The target is a thioredoxin domain-containing protein from Rikenellaceae, possibly just one domain of it: MAILAIPLHAQRLVIGERVPDLNITQWLNGAPVSDGKAVMVEFYHSSNPKGAERLAQLDELAKSYGDRLAVIVVTREKDDAVISSLLGGNPSYRVGYDGDGSVFSAFSARYVPYSVIYDKRGRILWVGNPSSLSAADVADIIH

The starting design is a 64-residue minibinder: LLFFFFLSDDRRFPETFEEARELVERFRREGFKVEAELVVKADGERYAPLNIDGESFVLFFPPP

The site consists mostly of target loops, around H45 to K50 and A109 to P113, along with the helical residue F104. The binder's third strand lies across it, with V58 and F60 forming backbone-to-backbone hydrogen bonds to the target's V112 and R110. The binder's second strand and an early loop make contacts on either side.

All structures and binding changes here are a computational model's predictions, not experimental observations. Each mutant is built on and compared with the template, the best design so far, and every substitution is in the binder.

What happens with Y47Q and G54N?

The mutant scores far below the template. Y47, on the second strand, rests against the target's H45 and S47, while G54, in a loop, only grazes K50. The model cannot place the mutant reliably, so its new contacts are unknown. Losing the broad aromatic ring or the glycine's backbone freedom could each be costly.

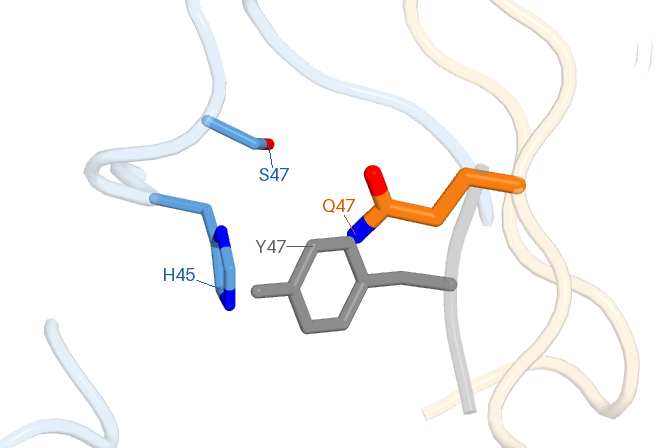
Y47Q is shown by the target's H45 and S47, with the old side chain gray, the new one orange and target residues blue. The close-ups each come from a single predicted structure, whose polar contacts are dashed; some don't hold up in repeat predictions, and the text doesn't count them.

How do F3L, Y47L and F60Y fare together?

They are computed to be unfavorable, and no dependable pose emerges. F3, in the first helix, hardly reaches the target's N129, but F60 nestles among H45, F104, R110, Y111 and V112. Tyrosine may bring a hydroxyl where there is little room for one, while leucine at 47 removes the ring beside H45.

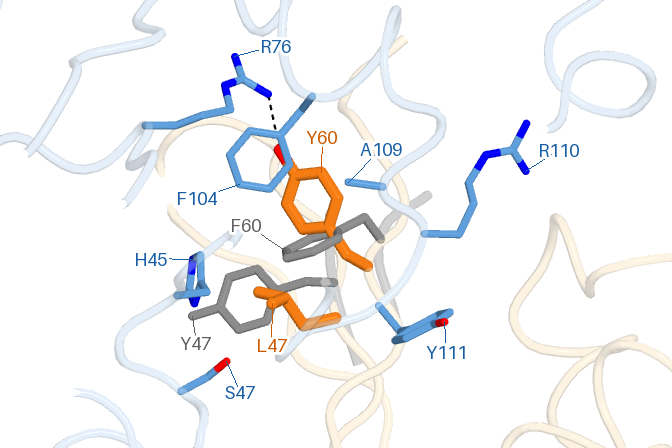
F60Y and Y47L are shown with the target's H45, S47, F104, R110 and Y111.

What about L7S, E15L and V34E?

This mutant is far less likely to bind, by the model, and its placement is uncertain. The loop residues L7 and E15 only brush the target's R12 and R110, and V34, on the first strand, has no lasting contact. Such light contacts explain little. Removing an acid near R110 or disturbing the binder's own fold are both possible causes.

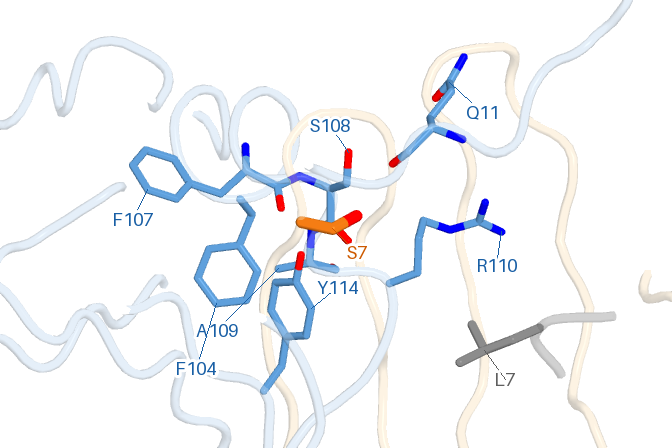
L7S, overlaid on the template's pose, is shown near the target's Q11, F107, S108 and R110.

What comes of F3L, L59A and F60R?

The combination scores far below the template, with no trustworthy pose. F3 and the third-strand L59 touch the target only lightly, which makes F60 the main suspect. Arginine there would trade a well-packed ring for a positive charge next to the target's own R110.

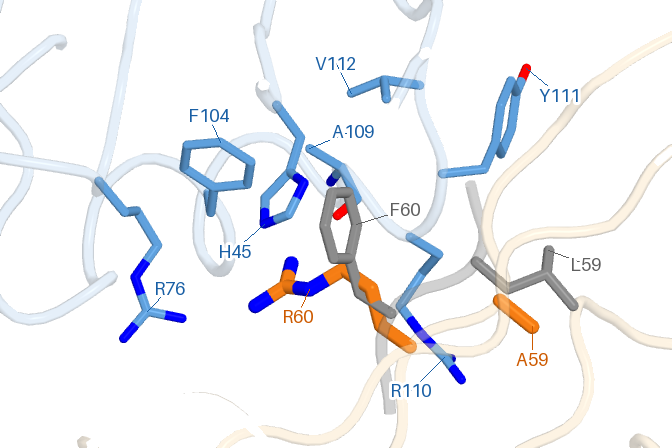
F60R and L59A, overlaid on the template's pose, are shown with the target's H45, F104, R110, Y111 and V112.

How does the design respond to F3Y and P14A?

It is less likely to bind, by the model, which finds no clear position for it. F3Y adds a hydroxyl at the fringe near the target's N129. The backbone of P14 hydrogen-bonds to the target's R110. Alanine could make the same bond, but it lacks the ring that may hold this loop in shape.

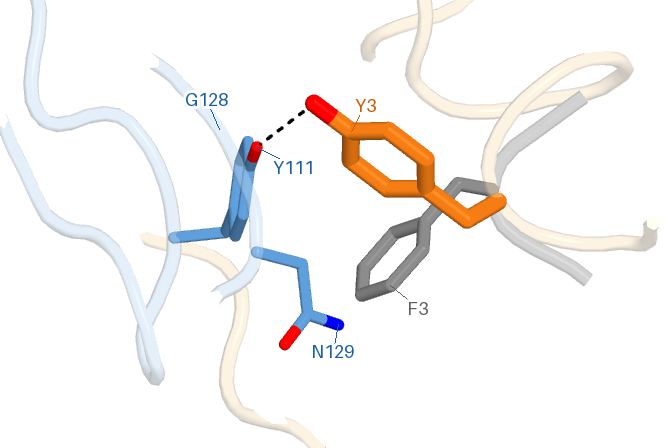
F3Y is shown beside the target's Y111, G128 and N129.

What is the effect of E45N with F60H?

The pair is computed to be strongly unfavorable, leaving the pose unresolved. E45, on the second strand, hydrogen-bonds to the target's H45, and asparagine is shorter and uncharged. Histidine keeps a ring at 60, but a smaller, more polar one that probably suits F104 and V112 less well.

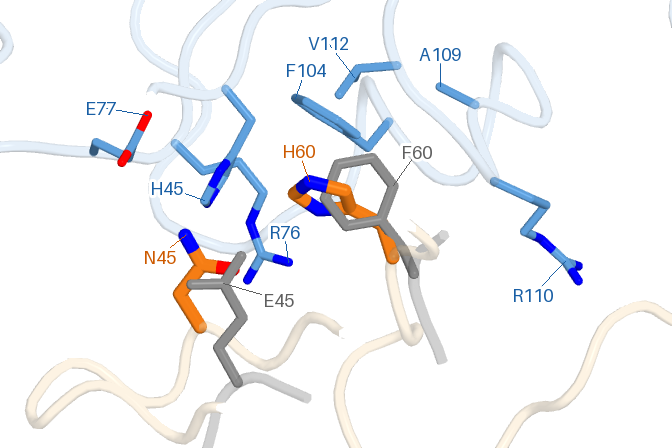
F60H and E45N are shown with the target's H45, R76, F104, R110 and V112.

Where do L7N, F13H and L59E lead?

The mutant scores below the template and cannot be docked with confidence. All three make nonpolar side chains polar. F13, in the early loop, lies against the target's R110 and Y111, whereas L7 and L59 make only glancing contacts. Histidine may cover that surface less well.

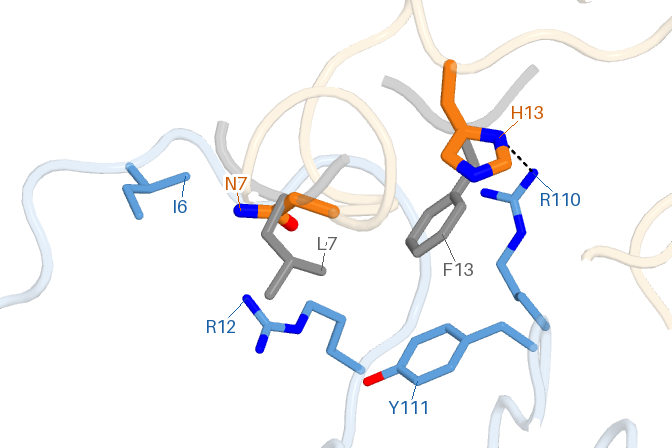
F13H and L7N are shown near the target's I6, R12, R110 and Y111.

What do L1Q and S56D do?

They make the design more likely to bind, by the model. Position 1 has no stable target contact before or after. On the third strand, D56 keeps the serine's contact with the target's P49 and adds a salt bridge to K50. That charge pairing is the likely source of the gain, and both substitutions enter the template.

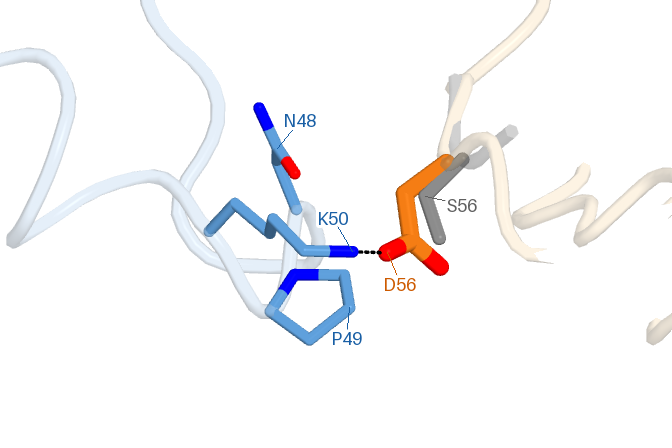
S56D is shown with the target's N48, P49 and K50.

How does the pairing of F13Y and F57D turn out?

It scores far below the template, and the model settles on no pose. F13Y adds a hydroxyl to the ring lying on the target's R110 and Y111. F57 only skims V112, P113 and N129, but aspartate is a poor strand former and might unsettle the backbone pairing at neighboring V58.

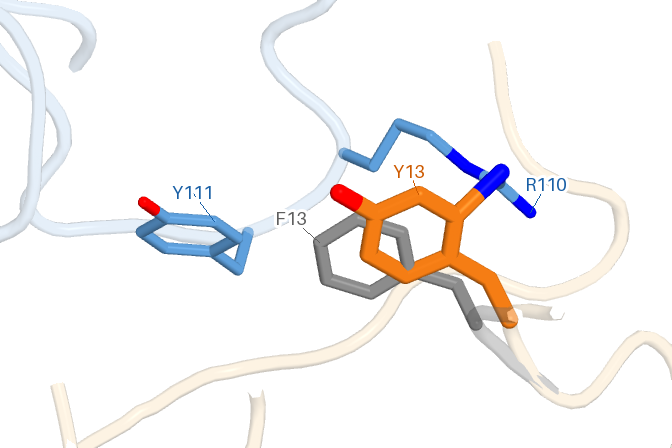
F13Y is shown against the target's R110 and Y111.

What if P14A is combined with E15L?

The result is computed to be very unfavorable, with the binder's position left in doubt. In this template both loop residues sit just within reach of the target's R110. Each substitution has already appeared in a losing mutant, which suggests, without separating them, that loop rigidity or a nearby negative charge matters.

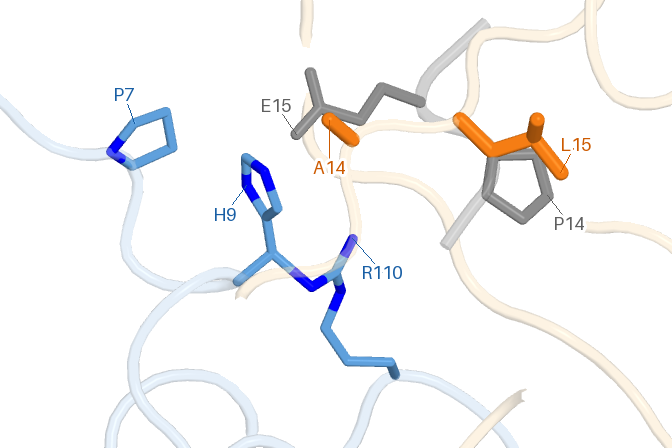
P14A and E15L, overlaid on the template's pose, are shown with the target's P7, H9 and R110.

What follows from L38M and P49V?

This mutant scores above the template. Position 38, on the first strand, stays clear of the target. The binder's P49 merely brushes the target's S47, whereas V49 packs against the target's P49. The binder's E45 also gains a salt bridge to R76, and Y47 a hydrogen bond to S47. Valine suits a strand better than proline and may seat the second strand more neatly. Both substitutions are kept.

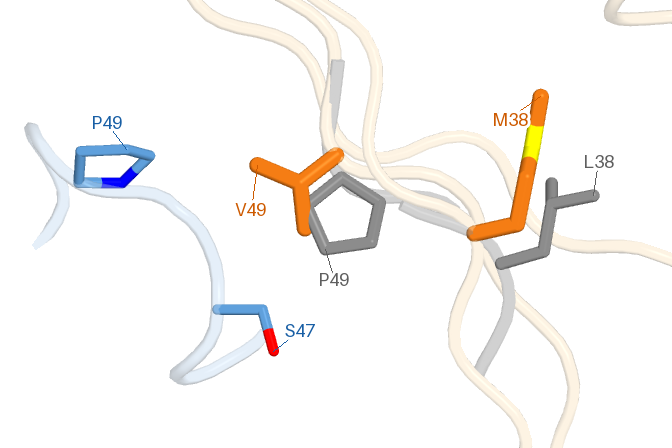
P49V and L38M are shown with the target's S47 and P49.

How do R12Q and F13R compare with the template?

They are computed to be unfavorable. The binder's position 12 loses a faint contact with the target's H9. R13 still lies against R110, but it gives up the phenylalanine's contact with Y111 and brings two positive charges close together. The backbones of P14 and F60 each lose a hydrogen bond to R110, consistent with repulsion disturbing that arginine.

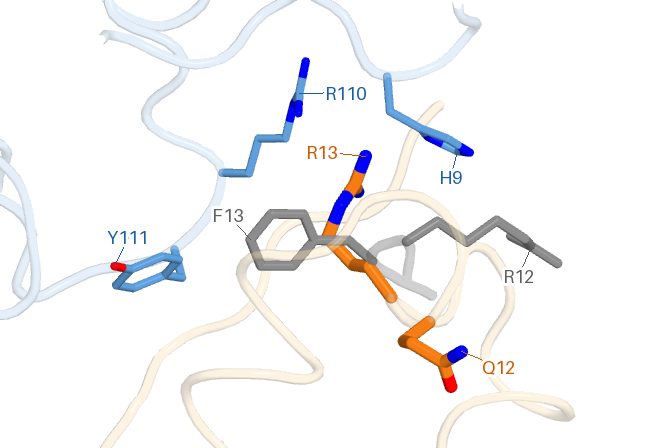
F13R and R12Q are shown with the target's H9, R110 and Y111.

What is the outcome of L7Y with Y47Q?

The mutant is less likely to bind, by the model, despite several new contacts. Y7 packs on the target's R12 and hydrogen-bonds to the backbone of S108. Q47 keeps the hydrogen bond to S47 but loses the ring's packing on H45 and S47. The binder shifts, picking up the target's V127, N129 and S132, while the P14 bond to R110, the E45 bond to H45 and the V58 contact with N48 disappear. The new contacts apparently do not repay those losses.

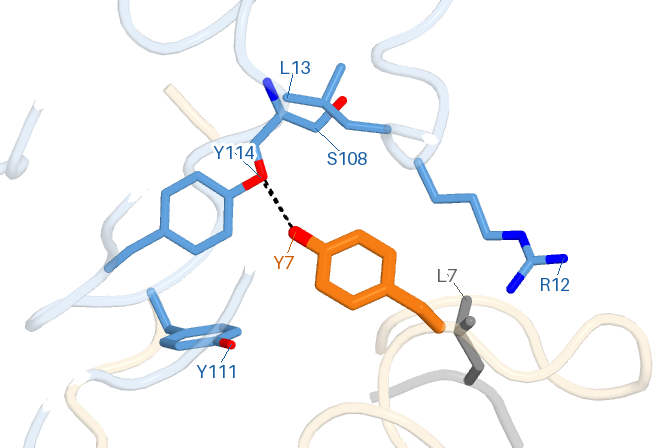
L7Y is shown near the target's R12, S108 and Y111, with the old binder overlaid on the new pose.

What happens when F3Q, V58I and F60M are made at once?

The design scores far below the template. Position 3 is out of contact in both, and I58 keeps the valine's contacts while also reaching the target's H45. M60 retains its backbone pairing and touches H45 and R110, but it loses F104, Y111, V112 and a second hydrogen bond to R110. The pose shifts, the binder's R11 meets the target's L8, and the salt bridge from E45 to R76 breaks. A slender methionine seems unable to fill the ring's place.

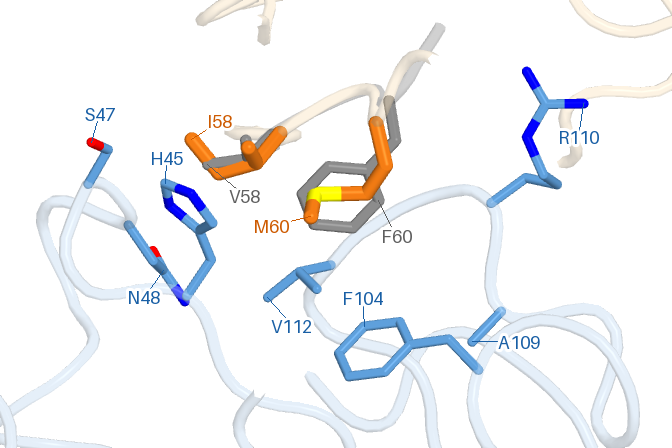
F60M and V58I are shown with the target's H45, S47, N48, F104, R110 and V112.

What do G54D, D56V and L59W bring?

They leave the design much less likely to bind, by the model. V56 still touches the target's P49 but cannot form the salt bridge to K50, and D54 stays too peripheral to replace it. W59 packs on Y111 as F13 loses that contact, perhaps through crowding. The binder's E55 gains a hydrogen bond to N129, while Y47 loses its bond to S47. Simply having an acid near K50 appears insufficient.

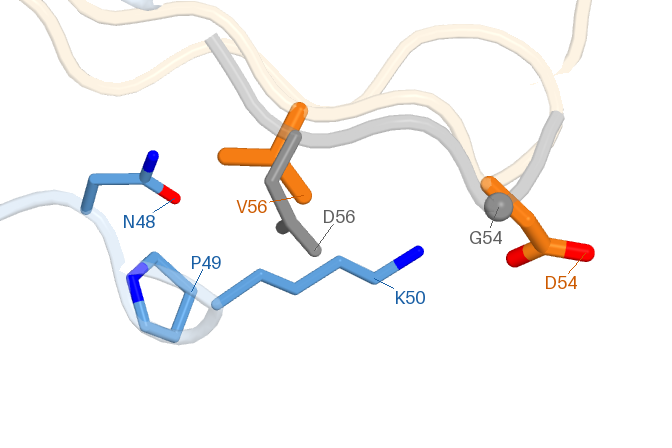
D56V and G54D are shown with the target's N48, P49 and K50.

How do F6L and F61L perform?

The pair is computed to be favorable, and both join the template. Neither the helical position 6 nor the loop position 61 holds a target contact before or after. Two hydrogen bonds are even lost, from Y47 to the target's S47 and from F60 to R110, so the contacts do not explain the gain.

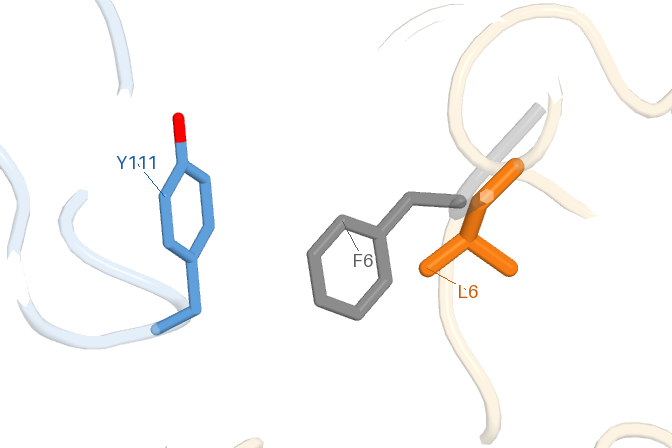
F6L is shown near the target's Y111.

What is the result of F3E, R11G and E15D?

The mutant scores above the template, and all three are kept. Where F3 has no lasting contact, E3 packs on the target's Y111 and N129. Position 11 remains away from the target, and D15 turns the glutamate's slight contact with R110 into a salt bridge. L6 now reaches Y111, Y47 regains its bond to S47, and the backbone of G54 bonds to K50, though E45 and V49 stop packing on the target's H45 and P49. The shorter acid may be better positioned for R110, but no substitution is isolated here.

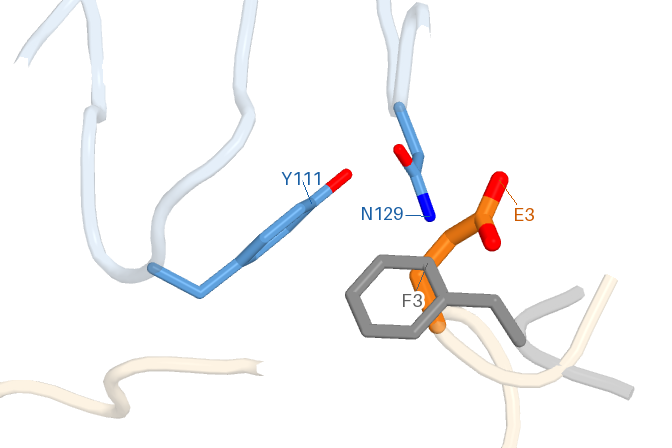
F3E is shown with the target's Y111 and N129.

Which design comes out best overall?

It carries L1Q, F3E, F6L, R11G, E15D, L38M, P49V, S56D and F61L, and it scores far above the starting design, with a confidently predicted interface: QLEFFLLSDDGRFPDTFEEARELVERFRREGFKVEAEMVVKADGERYAVLNIDGEDFVLFLPPP

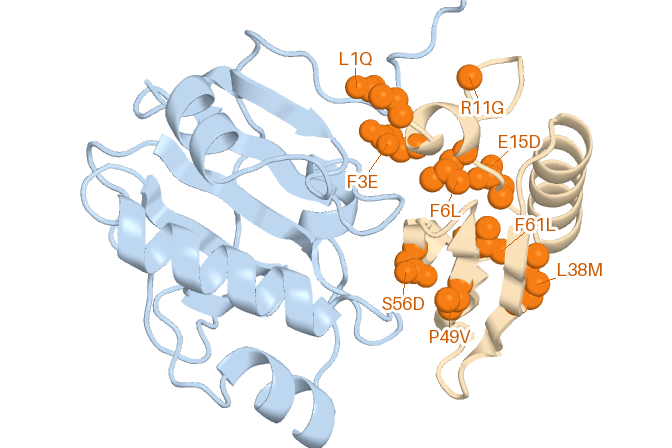
The whole final complex is shown with the target pale blue, the binder pale orange and the side chains that differ from the start as orange spheres.

What does this target want from a binder?

The predictions favor a strand that pairs with the backbone of the target's R110 and V112, carrying a compact nonpolar residue such as valine at 58 and phenylalanine at 60. On either side they favor aromatic rings, with the binder's F13 against R110 and Y111, and its Y47 against H45 and S47. Around this core, acids meet the target's positive charges: D15 pairs with R110, E45 with R76 and D56 with K50. P14 and G54 supply backbone hydrogen bonds, and E3 and L6 add packing on Y111.

The predictions argue against placing a positive charge beside R110 or removing these acids. Every mutant that replaces F13, P14, Y47, G54 or F60 scores below its template, even when the replacement is similar. Because substitutions always come in groups, the case for any single position remains an inference.